# Mutating a nanobody against a SnoaL-like protein

The target is a SnoaL-like domain-containing protein from Pseudomonadota.

Target sequence: MTDAEKQTFVDRFAAAWAAKDGAAFLALWHPEGQLHYPFANRVIRGDEIGMLNDLTKVNAPHLTWSLVGWTTRGEVVVIEWESSNRYGEHLVTWRGVDKLTLRDGRIIEEVVYADTAPLQALRQGKPFDALIQLPN

Starting nanobody, numbered sequentially rather than by an antibody scheme: EVQLVESGGGLVQPGGSLTLSCAASGFTISKYAMAWYRQAPGKKRELVAGISTDGKTYYDDSVKGRFTISRDNAKNSVYLQMNSLRAEDTAVYYCARLKWELGWFTYDVWGQGTLVTVSS

Backbone model:
């Protein structure tokens, strides 16, 4: 794919997330595509990819997804994003990166690398700032 | 004690029908999306159908138009109506609970499964 075609793909990927439309999201995928969540030890395939995207809309109606930036080499596209969601009275923001491997212009593999520290702090009832610290 | 128990499996001829039931105990299904999976011998466990808390349904393309997932929150149960059964539908069918983990879903409860055999 050319860089222009990859930009079009990134725009479609972001639009599918903004719509939280599982069918639109699944349409970006190769039929044999695999979605990996290493931090949850999960691999997801087929129509499950679309279903879980739709269910996110139902269970997290306030979840937002924003494109921060992207880069590419060969058939790999790396997308940096930022998400926010409401948990009780707290608005929590976290960032992540999707490493997308493309085959025939469709996703054959996605690996999600997310900074889950803010979410783990909420799960543990800890102050957000206490869990996100720079090295000394 | 959180459990899911499937029932209703059996032997059926091609073109036949079965209704699978999934009874939940130890939790209230009204707060969870629920799904049916199946596993044929030598294959990976695959999604069949899912249903959200607000009743929206999802189907694998291979069963669309033939299978119907439903939930009865008052009976704390999920059902799978299977019509026009084919030999390739032969599998162990599992009920599962989807849990929202703040930013993603996991399948944290599975039933023991019920066998459906479609034989010509």
């Amino acid at each position: 794919m050319t860089d222009a075609e990859k930009q079009t793909f990134v725009d479609r990927f972001a639009a599918a997330w903004a719509a939280k439309d599982g069918a639109a999201f699944l349409a970006l995928w190769h039929p044999e595509g695999q979605l990996h969540y290493p931090f949850a030890n999960r691999v997801i395939r087929g129509d499950e990819i679309g279903m879980l995207n739709d269910l996110t809309k139902v269970n997290a109606p306030h979840l937002t997804w924003s494109l921060v930036g992207w880069t590419t080499r060969g058939e790999v596209v790396v997308i940096e994003w930022e998400s926010s969601n409401r948990y009780g009275e707290h608005l929590v923001t976290w960032r992540g990166v999707d490493k997308l491997t493309l085959r025939d212009g469709r996703i054959i593999e996605e690996v999600v690398y997310a900074d889950t520290a803010p979410l783990q702090a909420l799960r543990q009832g800890k102050p957000f700032d206490a869990l996100i610290q720079l090295p000394n | 004690e959180v459990q899911l128990v499937e029932s209703g499996g059996g032997l059926v001829q091609p073109g036949g029908s079965l209704t699978l039931s999934c009874a939940a105990s130890g939790f209230t299904i009204s707060k969870y999306a629920m799904a049916w999976y199946r596993q044929a011998p030598g294959k990976k466990r695959e999604l069949v159908a899912g249903i959200s808390t607000d009743g929206k349904t999802y189907y694998d393309d291979s069963v669309k138009g033939r299978f119907t997932i439903s939930r009865d929150n008052a009976k704390n149960s999920v059902y799978l109506q299977m019509n026009s059964l084919r030999a390739e539908d032969t599998a162990v069918y599992y009920c599962a609970r989807l849990k929202w983990e703040l930013g993603w879903f996991t399948y944290d409860v599975w039933g023991q499964g019920t066998l459906v055999t479609v034989s010509s």

Nothing here comes from a laboratory measurement: the structures and all effects on binding are a model's predictions.

## 1. F105->Q

F105->Q, in CDR3, is predicted to be harmless. Phenylalanine lies against the target's helical L52, L55, T56 and N59. Glutamine keeps only L52 but hydrogen-bonds to its backbone, while binder L98 meets target L55. These gains may offset the losses. The starting design remains the baseline.

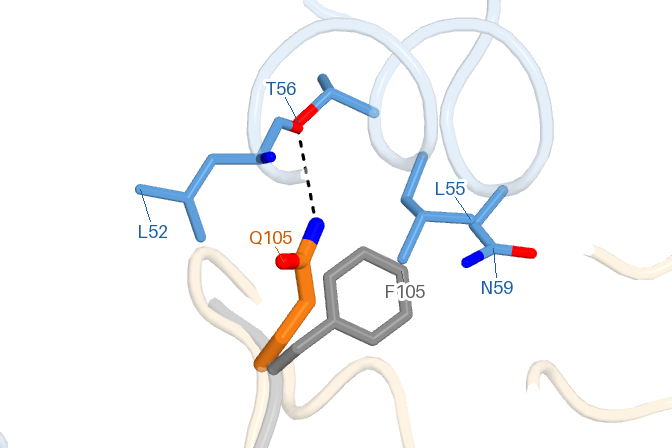
F105->Q near target L52, L55, T56 and N59, with the old side chain gray, the new one orange and target residues blue. Here and below, any dashes link polar atoms that lie close in one sampled model; the discussion ignores those that don't recur across predictions.

## 2. D54->Y

In the binder's CDR2, D54->Y is predicted to be harmless. Aspartate only grazes target V58, whereas tyrosine rests against it. Hydrogen bonds also rearrange around target R42, with no net benefit, so the baseline stays.

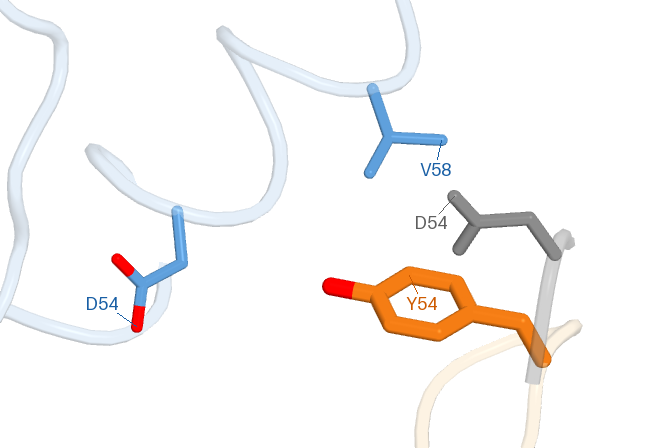
Binder D54->Y beside the target's D54 and V58.

## 3. Y58->F

The CDR2 mutation Y58->F is predicted to be harmful. Tyrosine covers target M51 and D54, while phenylalanine contacts M51 and D47. Only a hydroxyl is removed, which suggests that it helps hold the ring toward target D54. Tyrosine is kept.

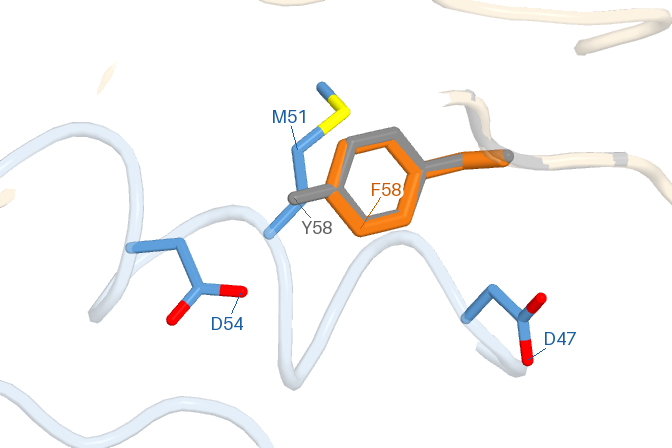
Y58->F near target D47, M51 and D54, with the old binder overlaid on the new pose.

## 4. Y58->T

Y58->T is predicted to be very harmful. The mutant has no reliable bound structure, so its contacts are unknown. A short, branched threonine probably cannot span target M51 and D54 as tyrosine does.

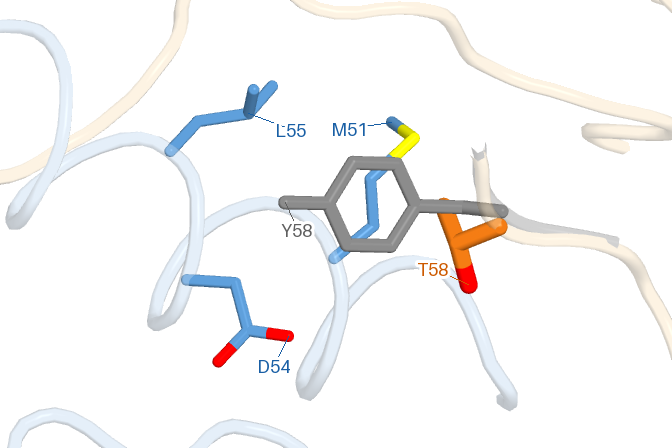
Y58->T placed on the baseline pose, near target M51, D54 and L55.

## 5. Y58->K

For Y58->K, the predicted effect is severely harmful, and the nanobody's placement becomes uncertain. Lysine could in principle pair with target D54, but a flexible chain seems a poor substitute for a flat ring against target M51.

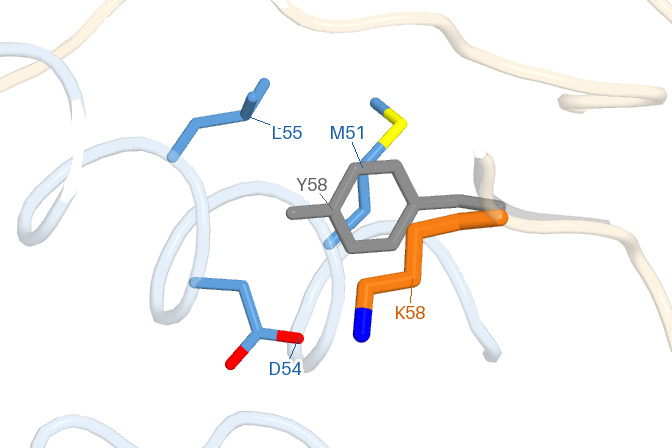
Y58->K overlaid on the baseline pose beside target M51, D54 and L55.

## 6. Y58->N

Y58->N is also predicted to be very harmful, leaving no trustworthy complex to inspect. Asparagine can form hydrogen bonds, as tyrosine can, but likely offers too little surface to cover target M51.

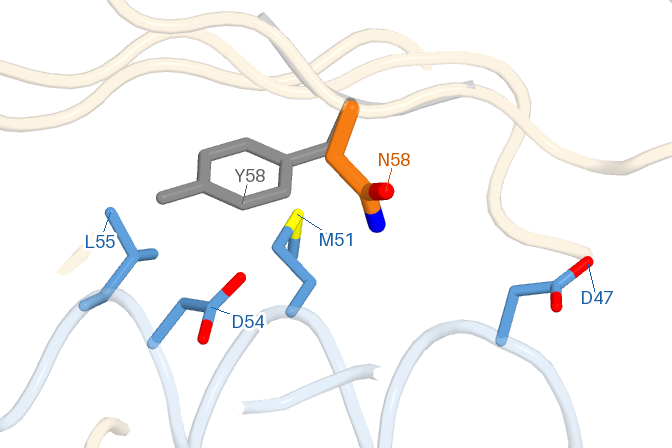
Y58->N on the baseline pose, with target D47, M51, D54 and L55.

## 7. Y58->R

The prediction for Y58->R is strongly harmful, with no dependable binding orientation. Arginine's charge might suit target D47 and D54, yet it apparently cannot replace tyrosine's packing against that helix. The baseline keeps Y58.

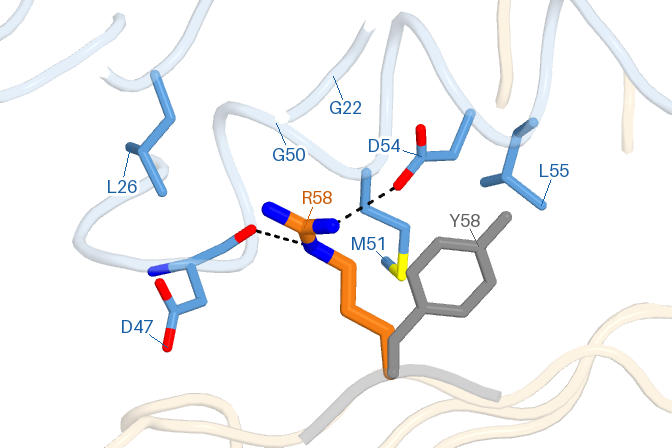
Y58->R among target residues including D47, G50, M51, D54 and L55.

## 8. Y107->K

In CDR3, Y107->K is predicted to be very harmful. Tyrosine leans on target R42 and hydrogen-bonds to target E48. The mutant cannot be placed reliably, but losing the ring and bringing a positive charge near R42 are plausible causes. Y107 stays.

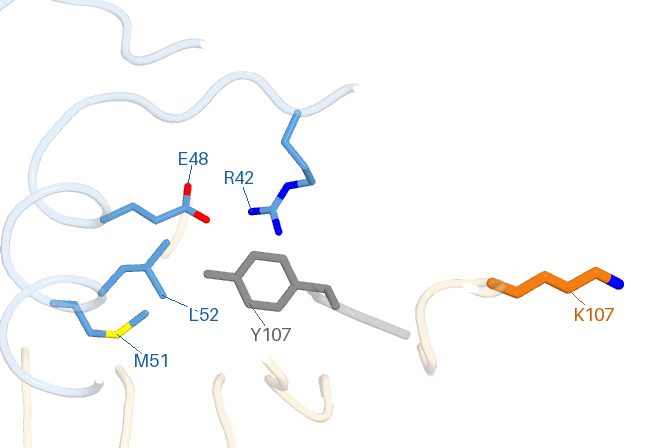
Y107->K superimposed on the baseline pose, near target R42, E48, M51 and L52.

## 9. D54->E

The binder's D54->E is predicted to be helpful. Glutamate, one methylene longer, settles against target V58, which aspartate hardly reaches. Tyrosine also meets V58 without benefit, so the gain may need reach combined with negative charge or flexibility. This mutant becomes the baseline.

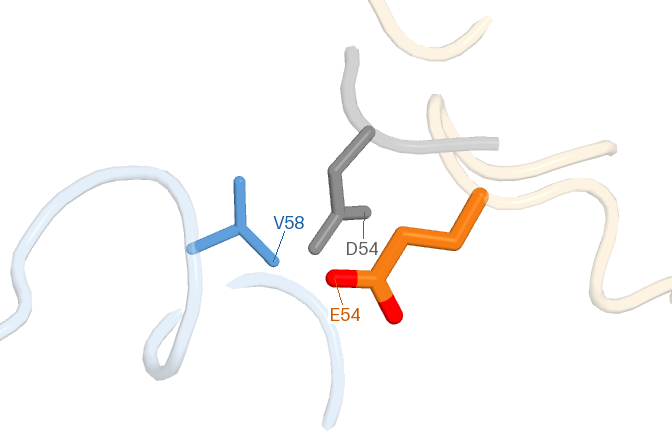
Binder D54->E next to target V58.

## 10. Y58->F

Repeated on the E54 baseline, Y58->F is predicted to be very harmful. Here tyrosine hydrogen-bonds to target D54 as well as packing against it and M51. Phenylalanine cannot make that bond, which may explain the heavier penalty this time, although the mutant's pose is uncertain. The baseline is unchanged.

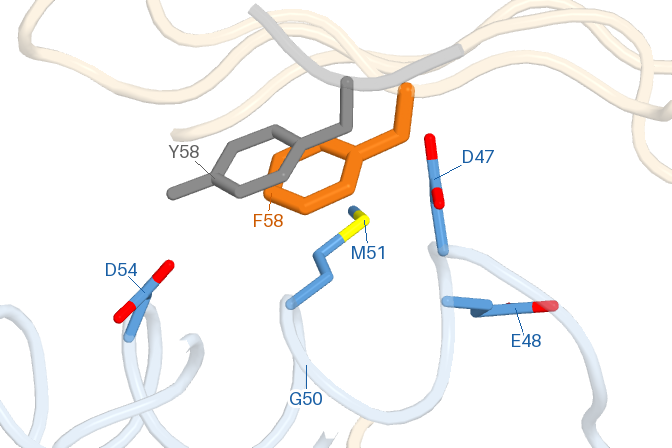
Y58->F with target D47, E48, G50, M51 and D54.

## 11. G103->A

G103->A, in CDR3, is predicted to be helpful. Glycine only brushes target Y87, W94 and L119, while alanine sets a methyl group against W94. It may also restrict the loop's flexibility. The gain comes despite binder F105 losing its packing with target T56, and binder Y107 with target E48. A103 joins E54 in the baseline.

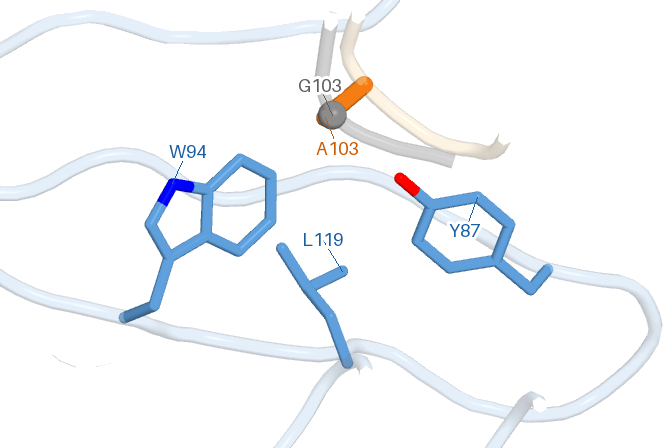
G103->A beside target Y87, W94 and L119.

## 12. L98->R

The CDR3 mutation L98->R is predicted to be severely harmful. Leucine makes only glancing contact with target M51 and L55, yet with arginine no convincing complex emerges. A long, charged side chain is probably hard to accommodate beside this nonpolar patch, so light contact need not mean freedom to mutate. L98 is retained.

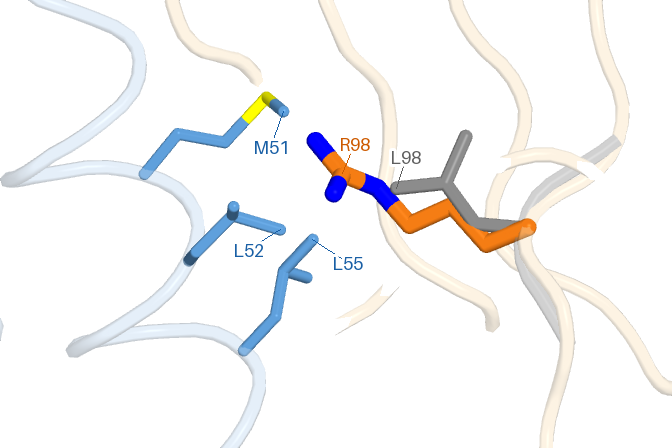
L98->R laid onto the baseline pose, near target M51, L52 and L55.

## 13. F105->Y

F105->Y is predicted to be helpful. The ring stays against target L52 and L55 and now meets M51, while the residue gains a hydrogen bond to target E48. Unlike glutamine, tyrosine adds a polar group without giving up the ring, which may explain its advantage. Elsewhere, binder E46 forms a salt bridge with target R45, and binder K56 and W100 gain packing with target D54 and L52, respectively. Y105 is carried forward.

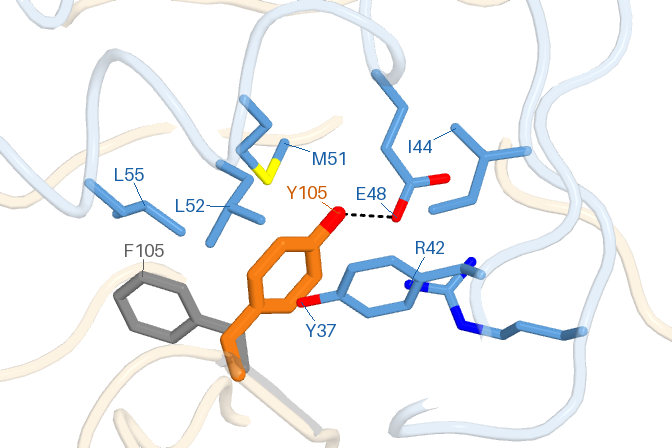
F105->Y among target residues including R42, E48, M51, L52 and L55.

## 14. Y58->W

For Y58->W, the prediction is very harmful. Tryptophan keeps tyrosine's contacts with target D47, M51 and D54, including a hydrogen bond to D54, and adds L55. Those contacts alone do not explain the result. The larger ring may disturb the wider fit, since binder L98 loses target L55 and binder E46 loses its salt bridge to target R45. Tyrosine remains.

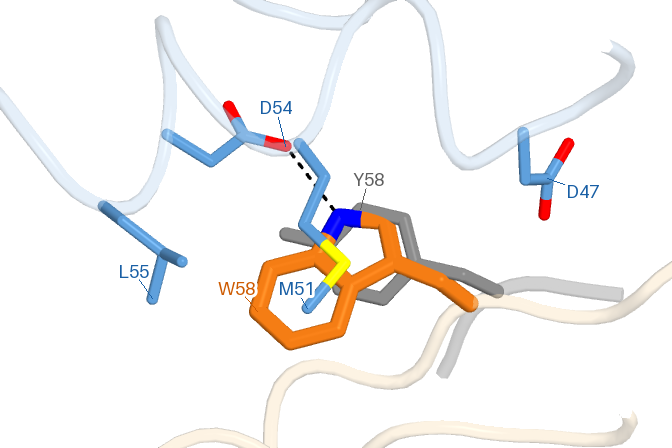
Y58->W with target D47, M51, D54 and L55.

## 15. A103->G

Restoring glycine with A103->G is predicted to be very harmful. Packing against target W94 disappears, leaving a faint touch on target Y87, and binder Y37 loses its hydrogen bond to target R42. The methyl group thus appears to matter with Y105 present too, and the baseline keeps it.

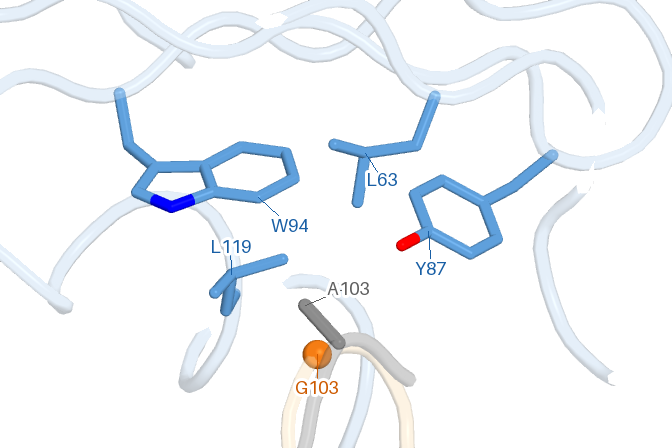
A103->G near target L63, Y87, W94 and L119.

## What this target wants from a binder

The best design carries D54->E/G103->A/F105->Y and is predicted to bind far better than the start, with a confidently modelled interface.

Final sequence: EVQLVESGGGLVQPGGSLTLSCAASGFTISKYAMAWYRQAPGKKRELVAGISTEGKTYYDDSVKGRFTISRDNAKNSVYLQMNSLRAEDTAVYYCARLKWELAWYTYDVWGQGTLVTVSS

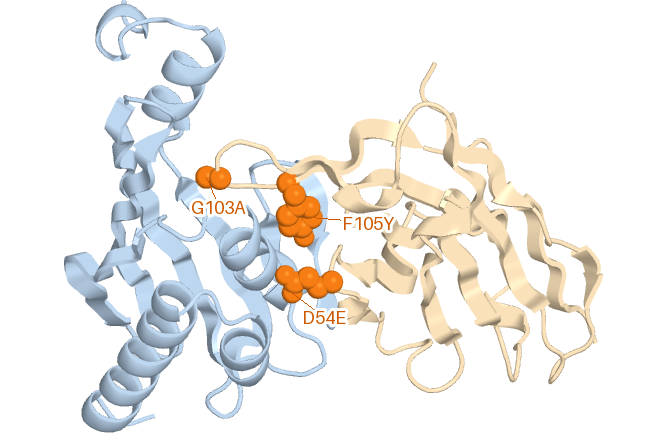
The final complex, with the target pale blue, the binder pale orange and the side chains changed by D54->E/G103->A/F105->Y as orange spheres.

The predictions favor covering the target's helical M51, L52 and L55 with nonpolar surface while hydrogen-bonding to the acids beside them. Binder Y58 and Y105 each combine both roles, supported by L98 and W100. No replacement tried at 58 matches tyrosine, and tyrosine is also preferred to lysine at 107.

A second patch takes the binder's hydrophobic CDR3 tip: L102 against target Y87, L119, L122 and R123, A103 against W94, and W104 against F39, T116 and L119. At binder position 54, glutamate is favored beside target V58. Binder E46, K56 and K64 form modelled salt bridges with target R45, D54 and D47, respectively, though these binder positions, like W100, L102 and W104, are untested.

The predictions argue against removing the hydroxyl or changing the ring at binder position 58, placing arginine at 98 or lysine at 107, and leaving glycine at 103. They favor small additions that preserve a residue's chemistry: a methylene, a methyl and a hydroxyl.